# Mutating an antibody Fv against a bacterial 2Fe-2S ferredoxin-type protein

The target is a bacterial 2Fe-2S ferredoxin-type domain-containing protein.

Target sequence, whose residues carry no prefix: MIKVTYRSADGAEQAVAVEPGMSVMEVAMLQNVDGIVAECGGGCSCATCHVFVDDQWYDSFDAPADEESSMLEFLDGVQPTSRLSCQLLLRPDHDGLSLRTPHTQG

Starting Fv, numbered sequentially along its heavy (H:) and light (L:) chains: VH: EVQLVQSGAEVKKPGSSVKVSCKASGGSFSKSIISWVRQAPGQGLEWMGAIIPKYGKVNYAQKFQGRVTITADESTSTAYMELSSLRSEDTAVYYCARQEVTKTSLHYWGQGTLVTVSS VL: NFMLTQPHSVSESPGKTVTISCTRSSGNIIFYNVQWYQQRPGSAPTTVIYENDKLPSGVPDRFSGSIDSSSNSASLTISGLKTEDEADYYCQSSDSLGIYLVFGGGTKLTVL

Folding the sequences together gives this model.
């Protein structure tokens, strides 16, 4: 079990405990994380999987593939820590992971 | 409004190539995804590949890797699909279709281009 | 890689309800948007459902879409069936980034 904390733009936090092996997006959908589940509607490509990975955790994930980088360029509010949560696979060393959702997805 | 107009029907011999064009009007061509989908007579829809014109990034279905080349020309808002080493089983209607980068729905379709491969 | 499996054909009488299934072979279907297309002979496909359950403008509300995680399947339901609904229907889904698209094999709907 690892702990993952999702922080919304308005400051609300939701912490979930899960087994590694799913993506950040998959966990958010299964655990009904506010802001992600309501926007996502059943697919990462709906532009609702955009997250900001806290600086201390950003390099713990593999660098984005060219496909992810290209899609990020179409999103509003992209920052240097922006990722698509469907591409962030959770490993055992991600216990304590913290990330934020943007104010608007898309 | 978005419209996709494709080039006309073609009759080809086995071993040759065909290049189908898809001219887009309306919407942002460079910030879209243009997919190519084919349909053999009496058969289903088969996704061939897609391009993001702004970046020239192309992804191909594994079945067509090595035989299909998809390109785009932003200055004319036109996408192209070239299929080489044609065989009789490549006889099909070839469609272009457009999706927004953040969506997976193929909401806008071209009229289709019939390619007949016969000896 | 994944496949979408549809019944080859379905038939039903005018005024009745028909449901067409679309089963995803791998990956949990709730994580991937499903579209449904209608195709009449000689015409390009048109969207009747997008993003699992949403109707494009101009599509009658007797068309509906749903997802069932327990069977890993999507469904297109057409109520109040009309002879004009006779067509081929395709489901479509994608990989996580929405780049690689997959169509179901198609279902021929006959209205008798």
């Amino acid at each position: 079990m690892i702990k993952v904390t999702y922080r919304s733009a308005d400051g609300a936090e939701q912490a979930v405990a899960v087994e590694p092996g799913m993506s950040v997006m998959e966990v958010a959908m299964l655990q009904n994380v506010d802001g992600i589940v309501a926007e996502c509607g059943g697919g990462c490509s709906c532009a609702t999987c955009h997250v900001f990975v806290d600086d201390q955790w950003y390099d713990s994930f593999d660098a984005p593939a060219d496909e992810e980088s290209s899609m990020l360029e179409f999103l509003d509010g992209v920052q240097p820590t922006s990722r698509l949560s469907c591409q962030l696979l959770l490993r055992p060393d991600h216990d304590g992971l913290s990330l934020r959702t943007p104010h608007t997805q898309g | 409004e978005v419209q996709l107009v494709q080039s006309g029907a073609e009759v080809k011999k086995p071993g040759s190539s065909v290049k189908v064009s898809c001219k887009a009007s309306g919407g942002s061509f460079s910030k879209s995804i243009i997919s190519w989908v084919r349909q053999a007579p009496g058969q289903g829809l088969e996704w061939m590949g897609a391009i993001i014109p702004k970046y020239g990034k192309v992804n191909y279905a594994q079945k067509f890797q090595g035989r299909v080349t998809i390109t785009a020309d932003e200055s004319t808002s036109t996408a192209y699909m070239e299929l080489s080493s044609l065989r009789s089983e490549d006889t099909a209607v070839y469609y272009c279709a457009r999706q927004e980068v953040t969506k997976t729905s193929l909401h806008y379709w071209g009229q289709g281009t019939l390619v007949t491969v016969s000896s | 890689n994944f496949m979408l499996t549809q019944p080859h054909s379905v038939s039903e009488s005018p005024g009745k309800t028909v449901t067409i299934s679309c089963t995803r072979s791998s990956g949990n279907i709730i994580f991937y948007n499903v579209q449904w297309y209608q195709q009449r002979p000689g015409s390009a496909p048109t969207t009747v459902i997008y993003e699992n359950d949403k109707l494009p403008s101009g599509v009658p509300d007797r068309f509906s879409g749903s997802i069932d995680s327990s069977s890993n399947s999507a469904s297109l339901t057409i109520s109040g069936l009309k002879t004009e609904d006779e067509a081929d229907y395709y489901c479509q889904s994608s990989d996580s980034l929405g780049i690689y698209l997959v169509f179901g094999g198609g279902t021929k709907l006959t209205v008798l």

None of these antibodies has been made or tested, so every structure and binding effect is a prediction.

1. In the starting design, H:K103 makes a backbone hydrogen bond with target S45, and L:G98 has no lasting contact. What is the binding consequence of H:K103H/L:G98S? Predicted binding is greatly reduced, and the start remains the incumbent. The mutant has no reliable modelled placement, so contacts cannot say which mutation is responsible.

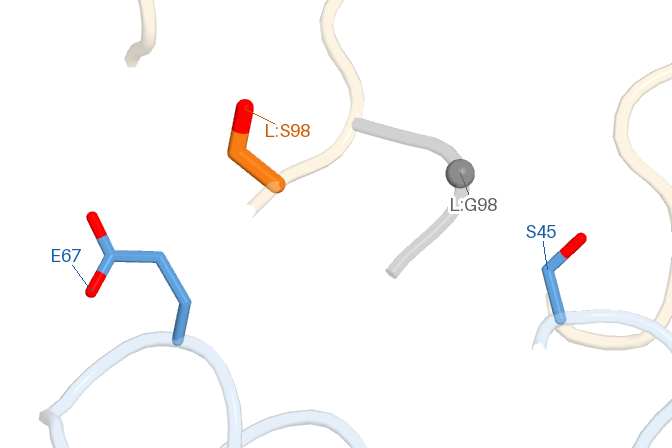
L:G98S laid onto the earlier design's pose, with the old residue in gray, the new one in orange, and target S45 and E67 in blue. Throughout, dashed lines are the polar contacts of just the one model drawn; the text counts only contacts that most of the models share.

2. H:T102 rests against A47 and forms a backbone hydrogen bond with C46. What happens to affinity with H:T102F? Predicted affinity rises, and this mutant becomes the incumbent. Phenylalanine keeps the backbone bond and lies against C46, M71, L75 and L84, probably filling a hydrophobic pocket that threonine is too small to occupy. Elsewhere, L:S96 trades its C86 contact for a backbone bond with C44, which L:L97 now also touches.

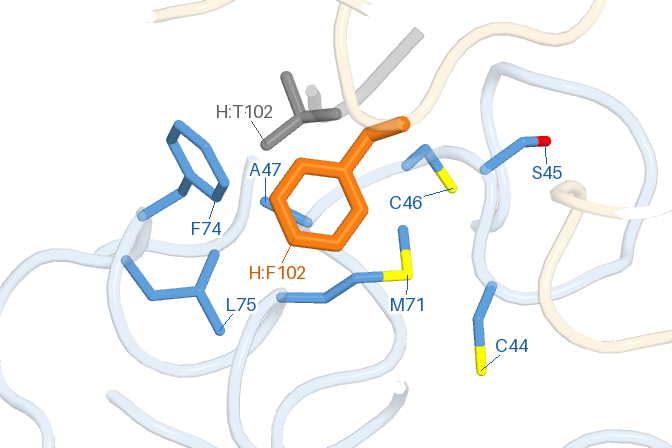
H:T102F with target C46, A47, M71, F74 and L75.

3. H:F102 occupies that pocket, while L:N33 touches G41 and hydrogen-bonds to its backbone. Does H:F102I/L:N33P make the binder stickier? No, it is predicted to be far less sticky, and no dependable complex emerges. Isoleucine may fill the pocket poorly, or proline may distort CDR-L1, but this pair cannot separate the two.

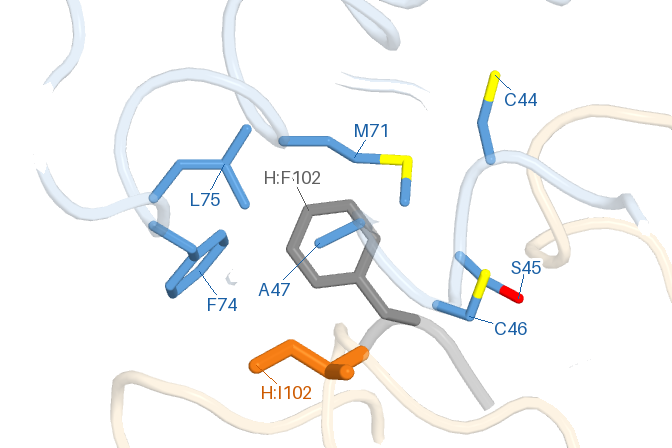
H:F102I with target C46, A47, M71, F74 and L75.

4. L:F31 covers E26, M29 and L30 and shares a backbone bond with G43, while L:S96 hydrogen-bonds to Q87 and the C44 backbone. How is L:F31Y/L:S96W expected to compare with the incumbent? Binding is likely much impaired, and the mutant's position is uncertain. Tryptophan may be too bulky for the serine's place, and tyrosine's hydroxyl may also fit badly.

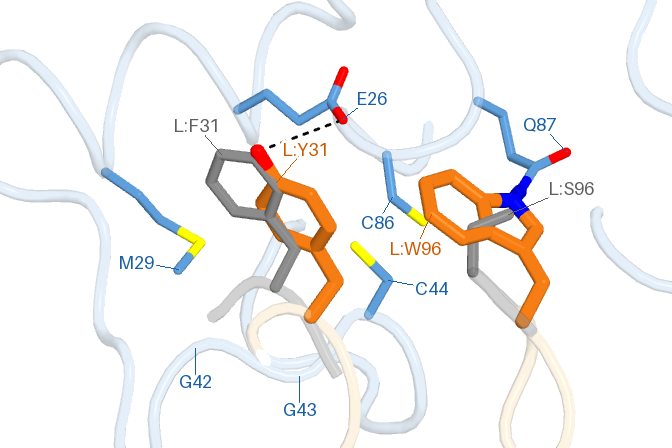
L:F31Y/L:S96W with target E26, M29, G43, C44, C86 and Q87.

5. L:I99 leans on E67 and M71, and L:F31 on E26, M29 and L30. Is there any binding benefit from L:F31T/L:I99E? None: it is a large predicted liability, with no trustworthy bound structure. Both mutations are plausible causes, since threonine gives up a broad nonpolar face and glutamate brings a negative charge close to E67.

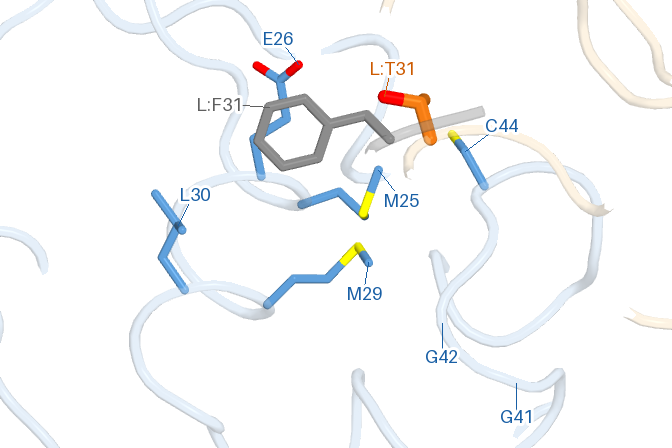
L:F31T with target M25, E26, M29 and L30.

6. H:N59 hydrogen-bonds to E67, and L:N33 to the G41 backbone. Is H:N59H/L:N33F likely to strengthen binding? No, it is probably neutral, so the incumbent stays. Histidine rests on E67 and phenylalanine on S45, while H:V101 picks up M71 and L:S96 picks up C86. Against that, H:K57 loses its E67 contact, and the backbone bonds to G43 and C44 disappear. The new packing may roughly offset the lost hydrogen bonds.

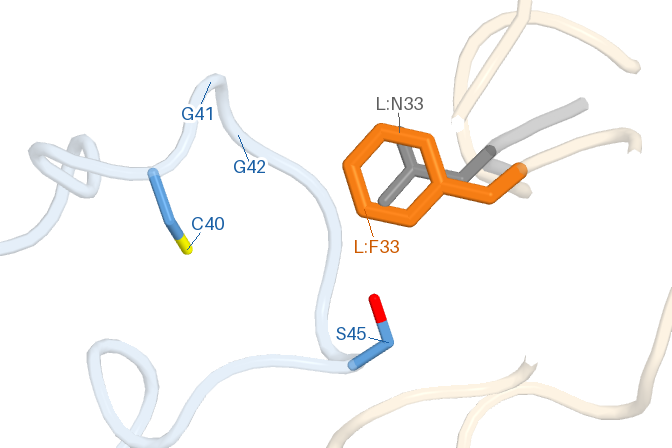
L:N33F with target C40, G41, G42 and S45.

7. H:F102 sits among C46, M71, L75 and L84. What does H:F102E do to binding? Predicted binding is sharply reduced, and the antibody cannot be placed with confidence. As a lone mutation, this pins the loss on one position. The likely cause is the cost of stripping water from a carboxylate to bury it among nonpolar side chains, on top of losing the ring.

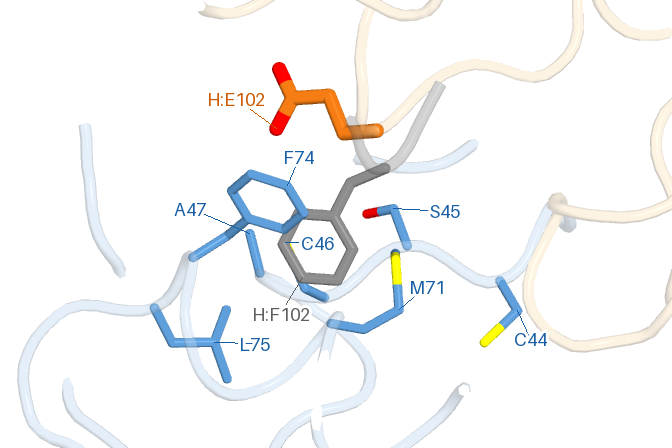
H:F102E with target C46, A47, M71, F74 and L75.

8. H:K57 touches E67, and L:I99 touches both E67 and M71. What happens to affinity when H:K57H/L:I99N is introduced? Computed affinity holds steady, and neither mutation is kept. Both new residues contact E67, the asparagine adding a hydrogen bond but giving up M71, and L:L97 slips off C44. The area around E67 apparently accepts neutral polar partners.

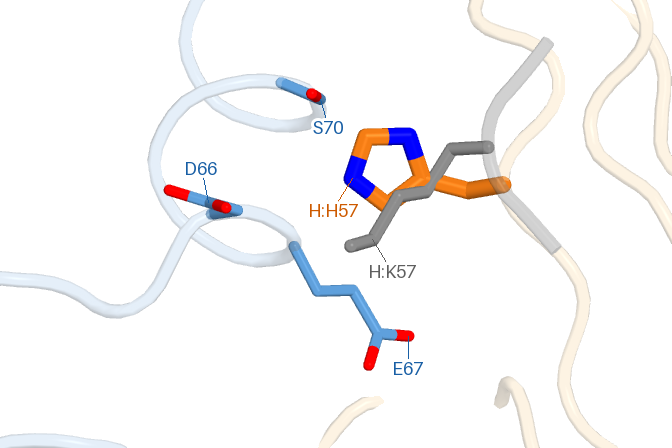
H:K57H with target D66, E67 and S70.

9. L:L97 nestles against C44, E67, M71 and Q87, whereas L:Y100 only grazes E67. Does L:L97N/L:Y100Q make the antibody stickier? No, it is expected to be much less sticky, and the model settles on no clear arrangement. Making the well-packed leucine polar is the likelier cause, although the tyrosine could help shape CDR-L3.

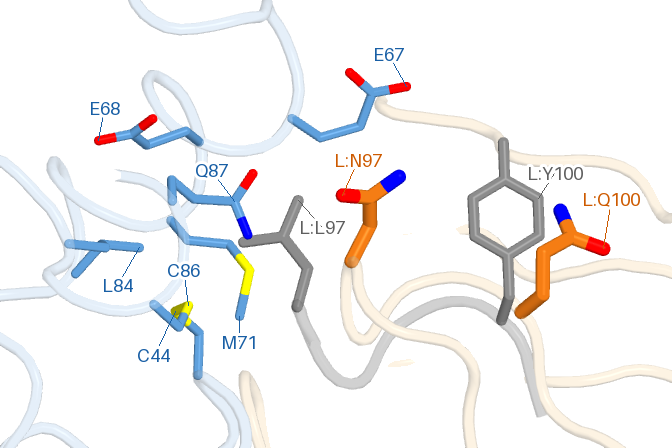
L:L97N/L:Y100Q laid onto the earlier design's pose, with target C44, E67, E68, M71 and Q87.

10. L:N33 lies against G41 and bonds to its backbone. What is the expected outcome of L:N33V? Binding is likely comparable to that of the incumbent, which stays. Valine contacts G42 instead, suggesting that nonpolar contact with this glycine-rich loop can stand in for the hydrogen bond.

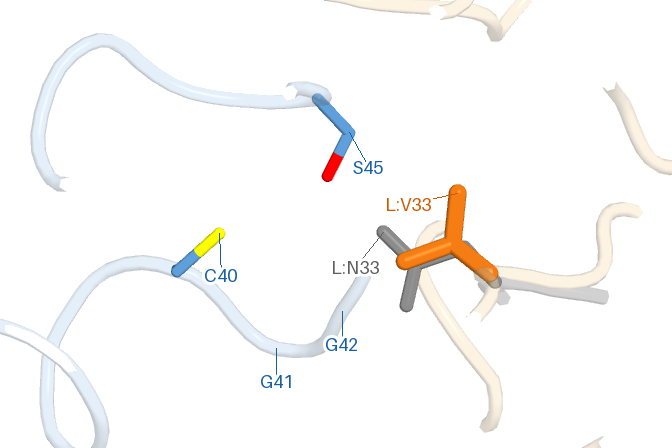
L:N33V with target C40, G41, G42 and S45.

11. H:N59 bonds to E67, and L:F31 spans E26, M29 and L30. Does any benefit come from H:N59K/L:F31N? None, as predicted binding is far weaker and there is no credible complex to inspect. Asparagine is probably a poor partner for M29 and L30. Lysine might seem to suit E67, but its own effect is hidden in the pair.

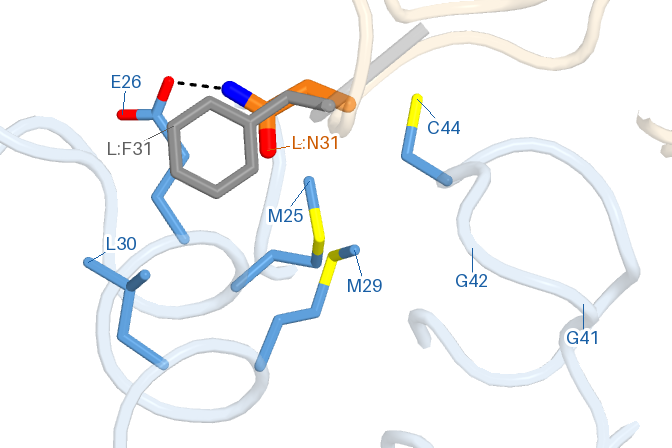
L:F31N with target M25, E26, M29 and L30.

12. H:F102 contacts C46, M71, L75 and L84, and L:S96 bonds to C44 and Q87. Is H:F102I/L:S96R likely to strengthen binding? No, it probably weakens it greatly, leaving the binding mode unresolved. Both mutants with this isoleucine fare badly, as do both with a large residue replacing L:S96. Poor pocket filling and crowding are each plausible, but neither is isolated.

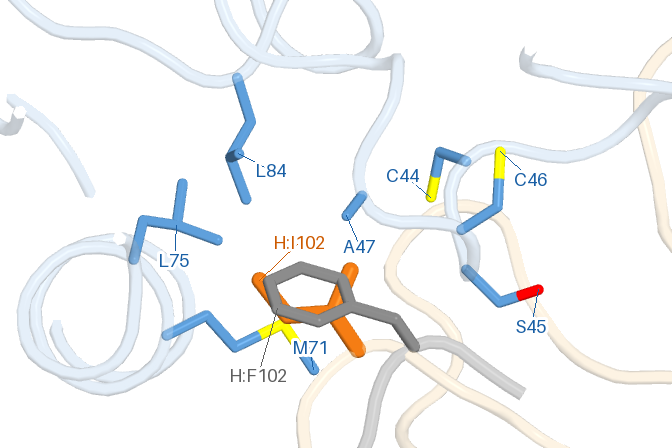
H:F102I with target C46, A47, M71, L75 and L84.

13. In CDR-L1, L:F31 meets E26, M29 and L30, and L:N33 meets G41. What is the consequence of L:F31A/L:N33T? Modelled binding is reduced. Alanine reaches only E26 and threonine just skims G42, although L:I30 gains contact with target L30. Since the similarly shaped valine is neutral in place of L:N33, the missing ring is the more probable cause.

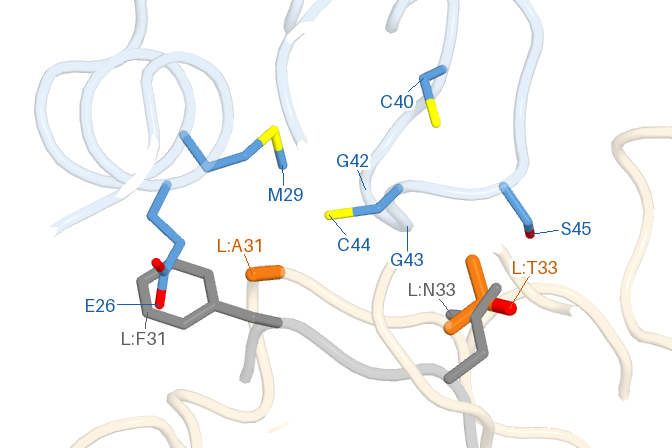
L:F31A/L:N33T with target E26, M29, G42, G43 and S45.

14. H:I52 presses on F74, while L:I30 only brushes M29, L30 and G41. How does affinity respond to H:I52L/L:I30M? It is predicted to hold steady, and the incumbent is unchanged. Leucine keeps the F74 contact and methionine settles on L30, while H:Y55 loses S70 and L:L97 loses C44. These hydrophobic exchanges seem to change little overall.

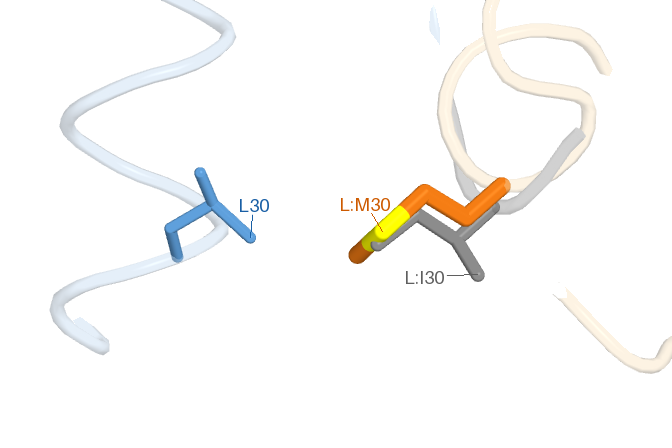
L:I30M with target L30.

15. H:Y55 lies along S70, E73 and F74 and hydrogen-bonds to E73, while L:N33 bonds to G41. Does H:Y55L/L:N33L make the binder stickier? Yes, it is predicted to be stickier, and both mutations are carried forward. H:L55 touches S70 and F74, and L:L33 touches G43. H:V101 gains M71 and L:S96 gains C86, while the backbone bonds to G43 and C44 go, along with the L:L97 contact to C44. Better nonpolar fit may outweigh the lost hydrogen bonds, though neither leucine can be credited alone.

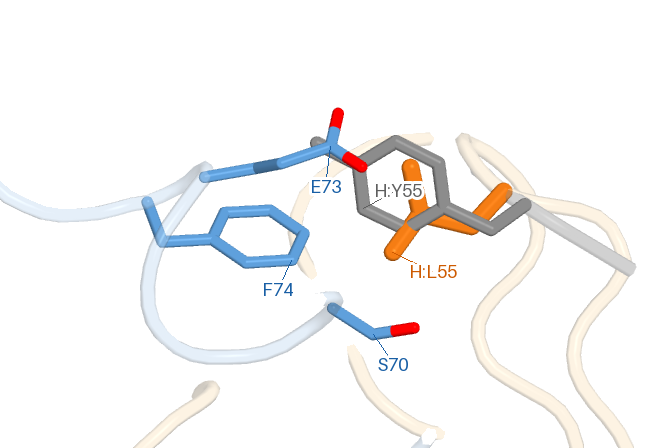
H:Y55L with target S70, E73 and F74.

16. H:L55 rests on S70 and F74, and H:K57 now makes only glancing contact with D66, E67 and S70. What should we expect from H:L55H/H:K57T? Binding is likely improved, and this mutant becomes the incumbent. Histidine contacts S70, E73 and F74 and restores a hydrogen bond to E73, while threonine lies against D66 and E67 and bonds to S70. L:F31 regains its backbone bond with G43 as L:L33 leaves that glycine. Together, the two compact polar residues probably match this acidic helix better.

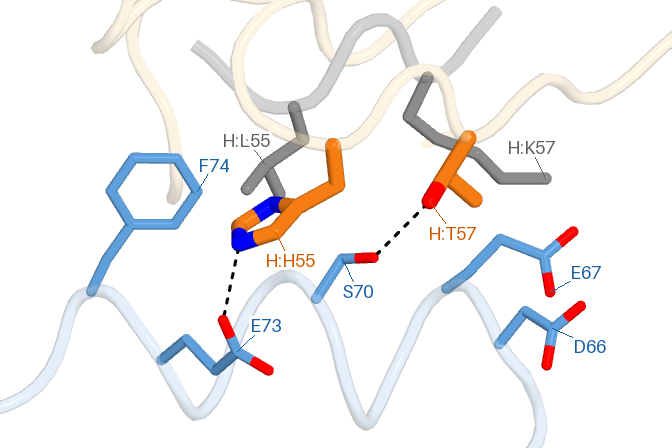
H:L55H/H:K57T with target D66, E67, S70, E73 and F74.

17. H:H55 touches S70, E73 and F74 and bonds to E73, while H:F102 now contacts S45, C46, A47, M71, L75 and L84. Is there any benefit from H:H55L/H:F102L? None: it is a severe predicted liability. H:L55 keeps its neighbours but loses the hydrogen bond, H:L102 reaches only M71 and L75, and H:T57 comes away from D66 and E67. An underfilled pocket is the leading suspect, since H:L55 appears in an earlier incumbent, but losing the histidine may contribute.

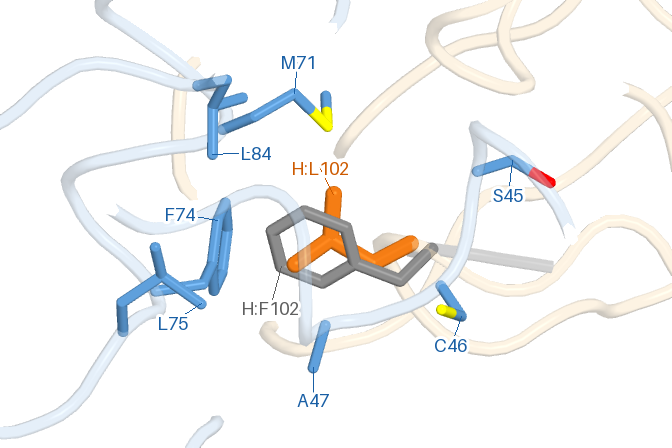
H:F102L with target S45, C46, A47, M71, L75 and L84.

The best design overall is mutant 16, which differs from the start by H:Y55H/H:K57T/H:T102F/L:N33L. It is predicted to bind far better than the start, and its interface is modelled with confidence.

Final Fv: VH: EVQLVQSGAEVKKPGSSVKVSCKASGGSFSKSIISWVRQAPGQGLEWMGAIIPKHGTVNYAQKFQGRVTITADESTSTAYMELSSLRSEDTAVYYCARQEVFKTSLHYWGQGTLVTVSS VL: NFMLTQPHSVSESPGKTVTISCTRSSGNIIFYLVQWYQQRPGSAPTTVIYENDKLPSGVPDRFSGSIDSSSNSASLTISGLKTEDEADYYCQSSDSLGIYLVFGGGTKLTVL

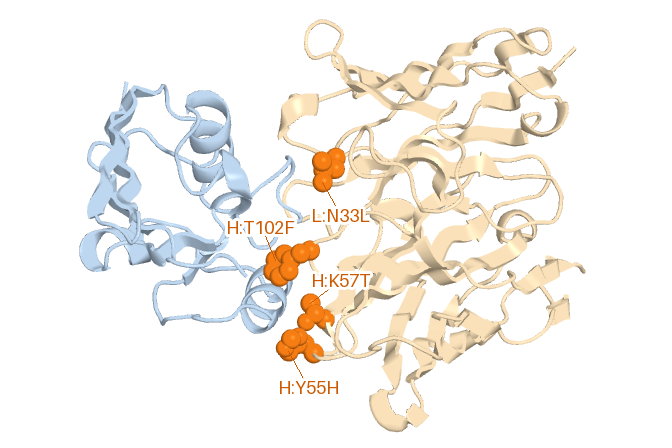
The whole final complex, with the target in pale blue, the binder in pale orange and the side chains that differ from the start as orange spheres.

What does this target want from a binder? The predictions most clearly favor a large aromatic side chain, H:F102, in the pocket between the S45 to A47 loop and M71, L75 and L84. They also favor keeping the ring of L:F31 against E26, M29 and L30, and the nonpolar L:L97 against E67, E68, M71 and Q87, though that evidence comes from paired mutations. A small L:S96 bonds to Q87, while H:K31, H:I52, H:K54 and H:V101 gather around F74.

Along the acidic helix, the predictions favor compact hydrogen-bonding residues: H:H55 for E73, H:T57 for S70 and H:N59 for E67. The position facing the glycine-rich loop is more permissive. It ends as L:L33, against G42, and valine there is predicted to do about as well as asparagine.

The clearest thing to avoid is a negative charge in place of H:F102. With less certainty, the predictions also disfavor aliphatic residues in that pocket, small or polar replacements for L:F31, a polar one for L:L97, bulky ones for L:S96, proline for L:N33, and an acidic replacement for L:I99 beside E67.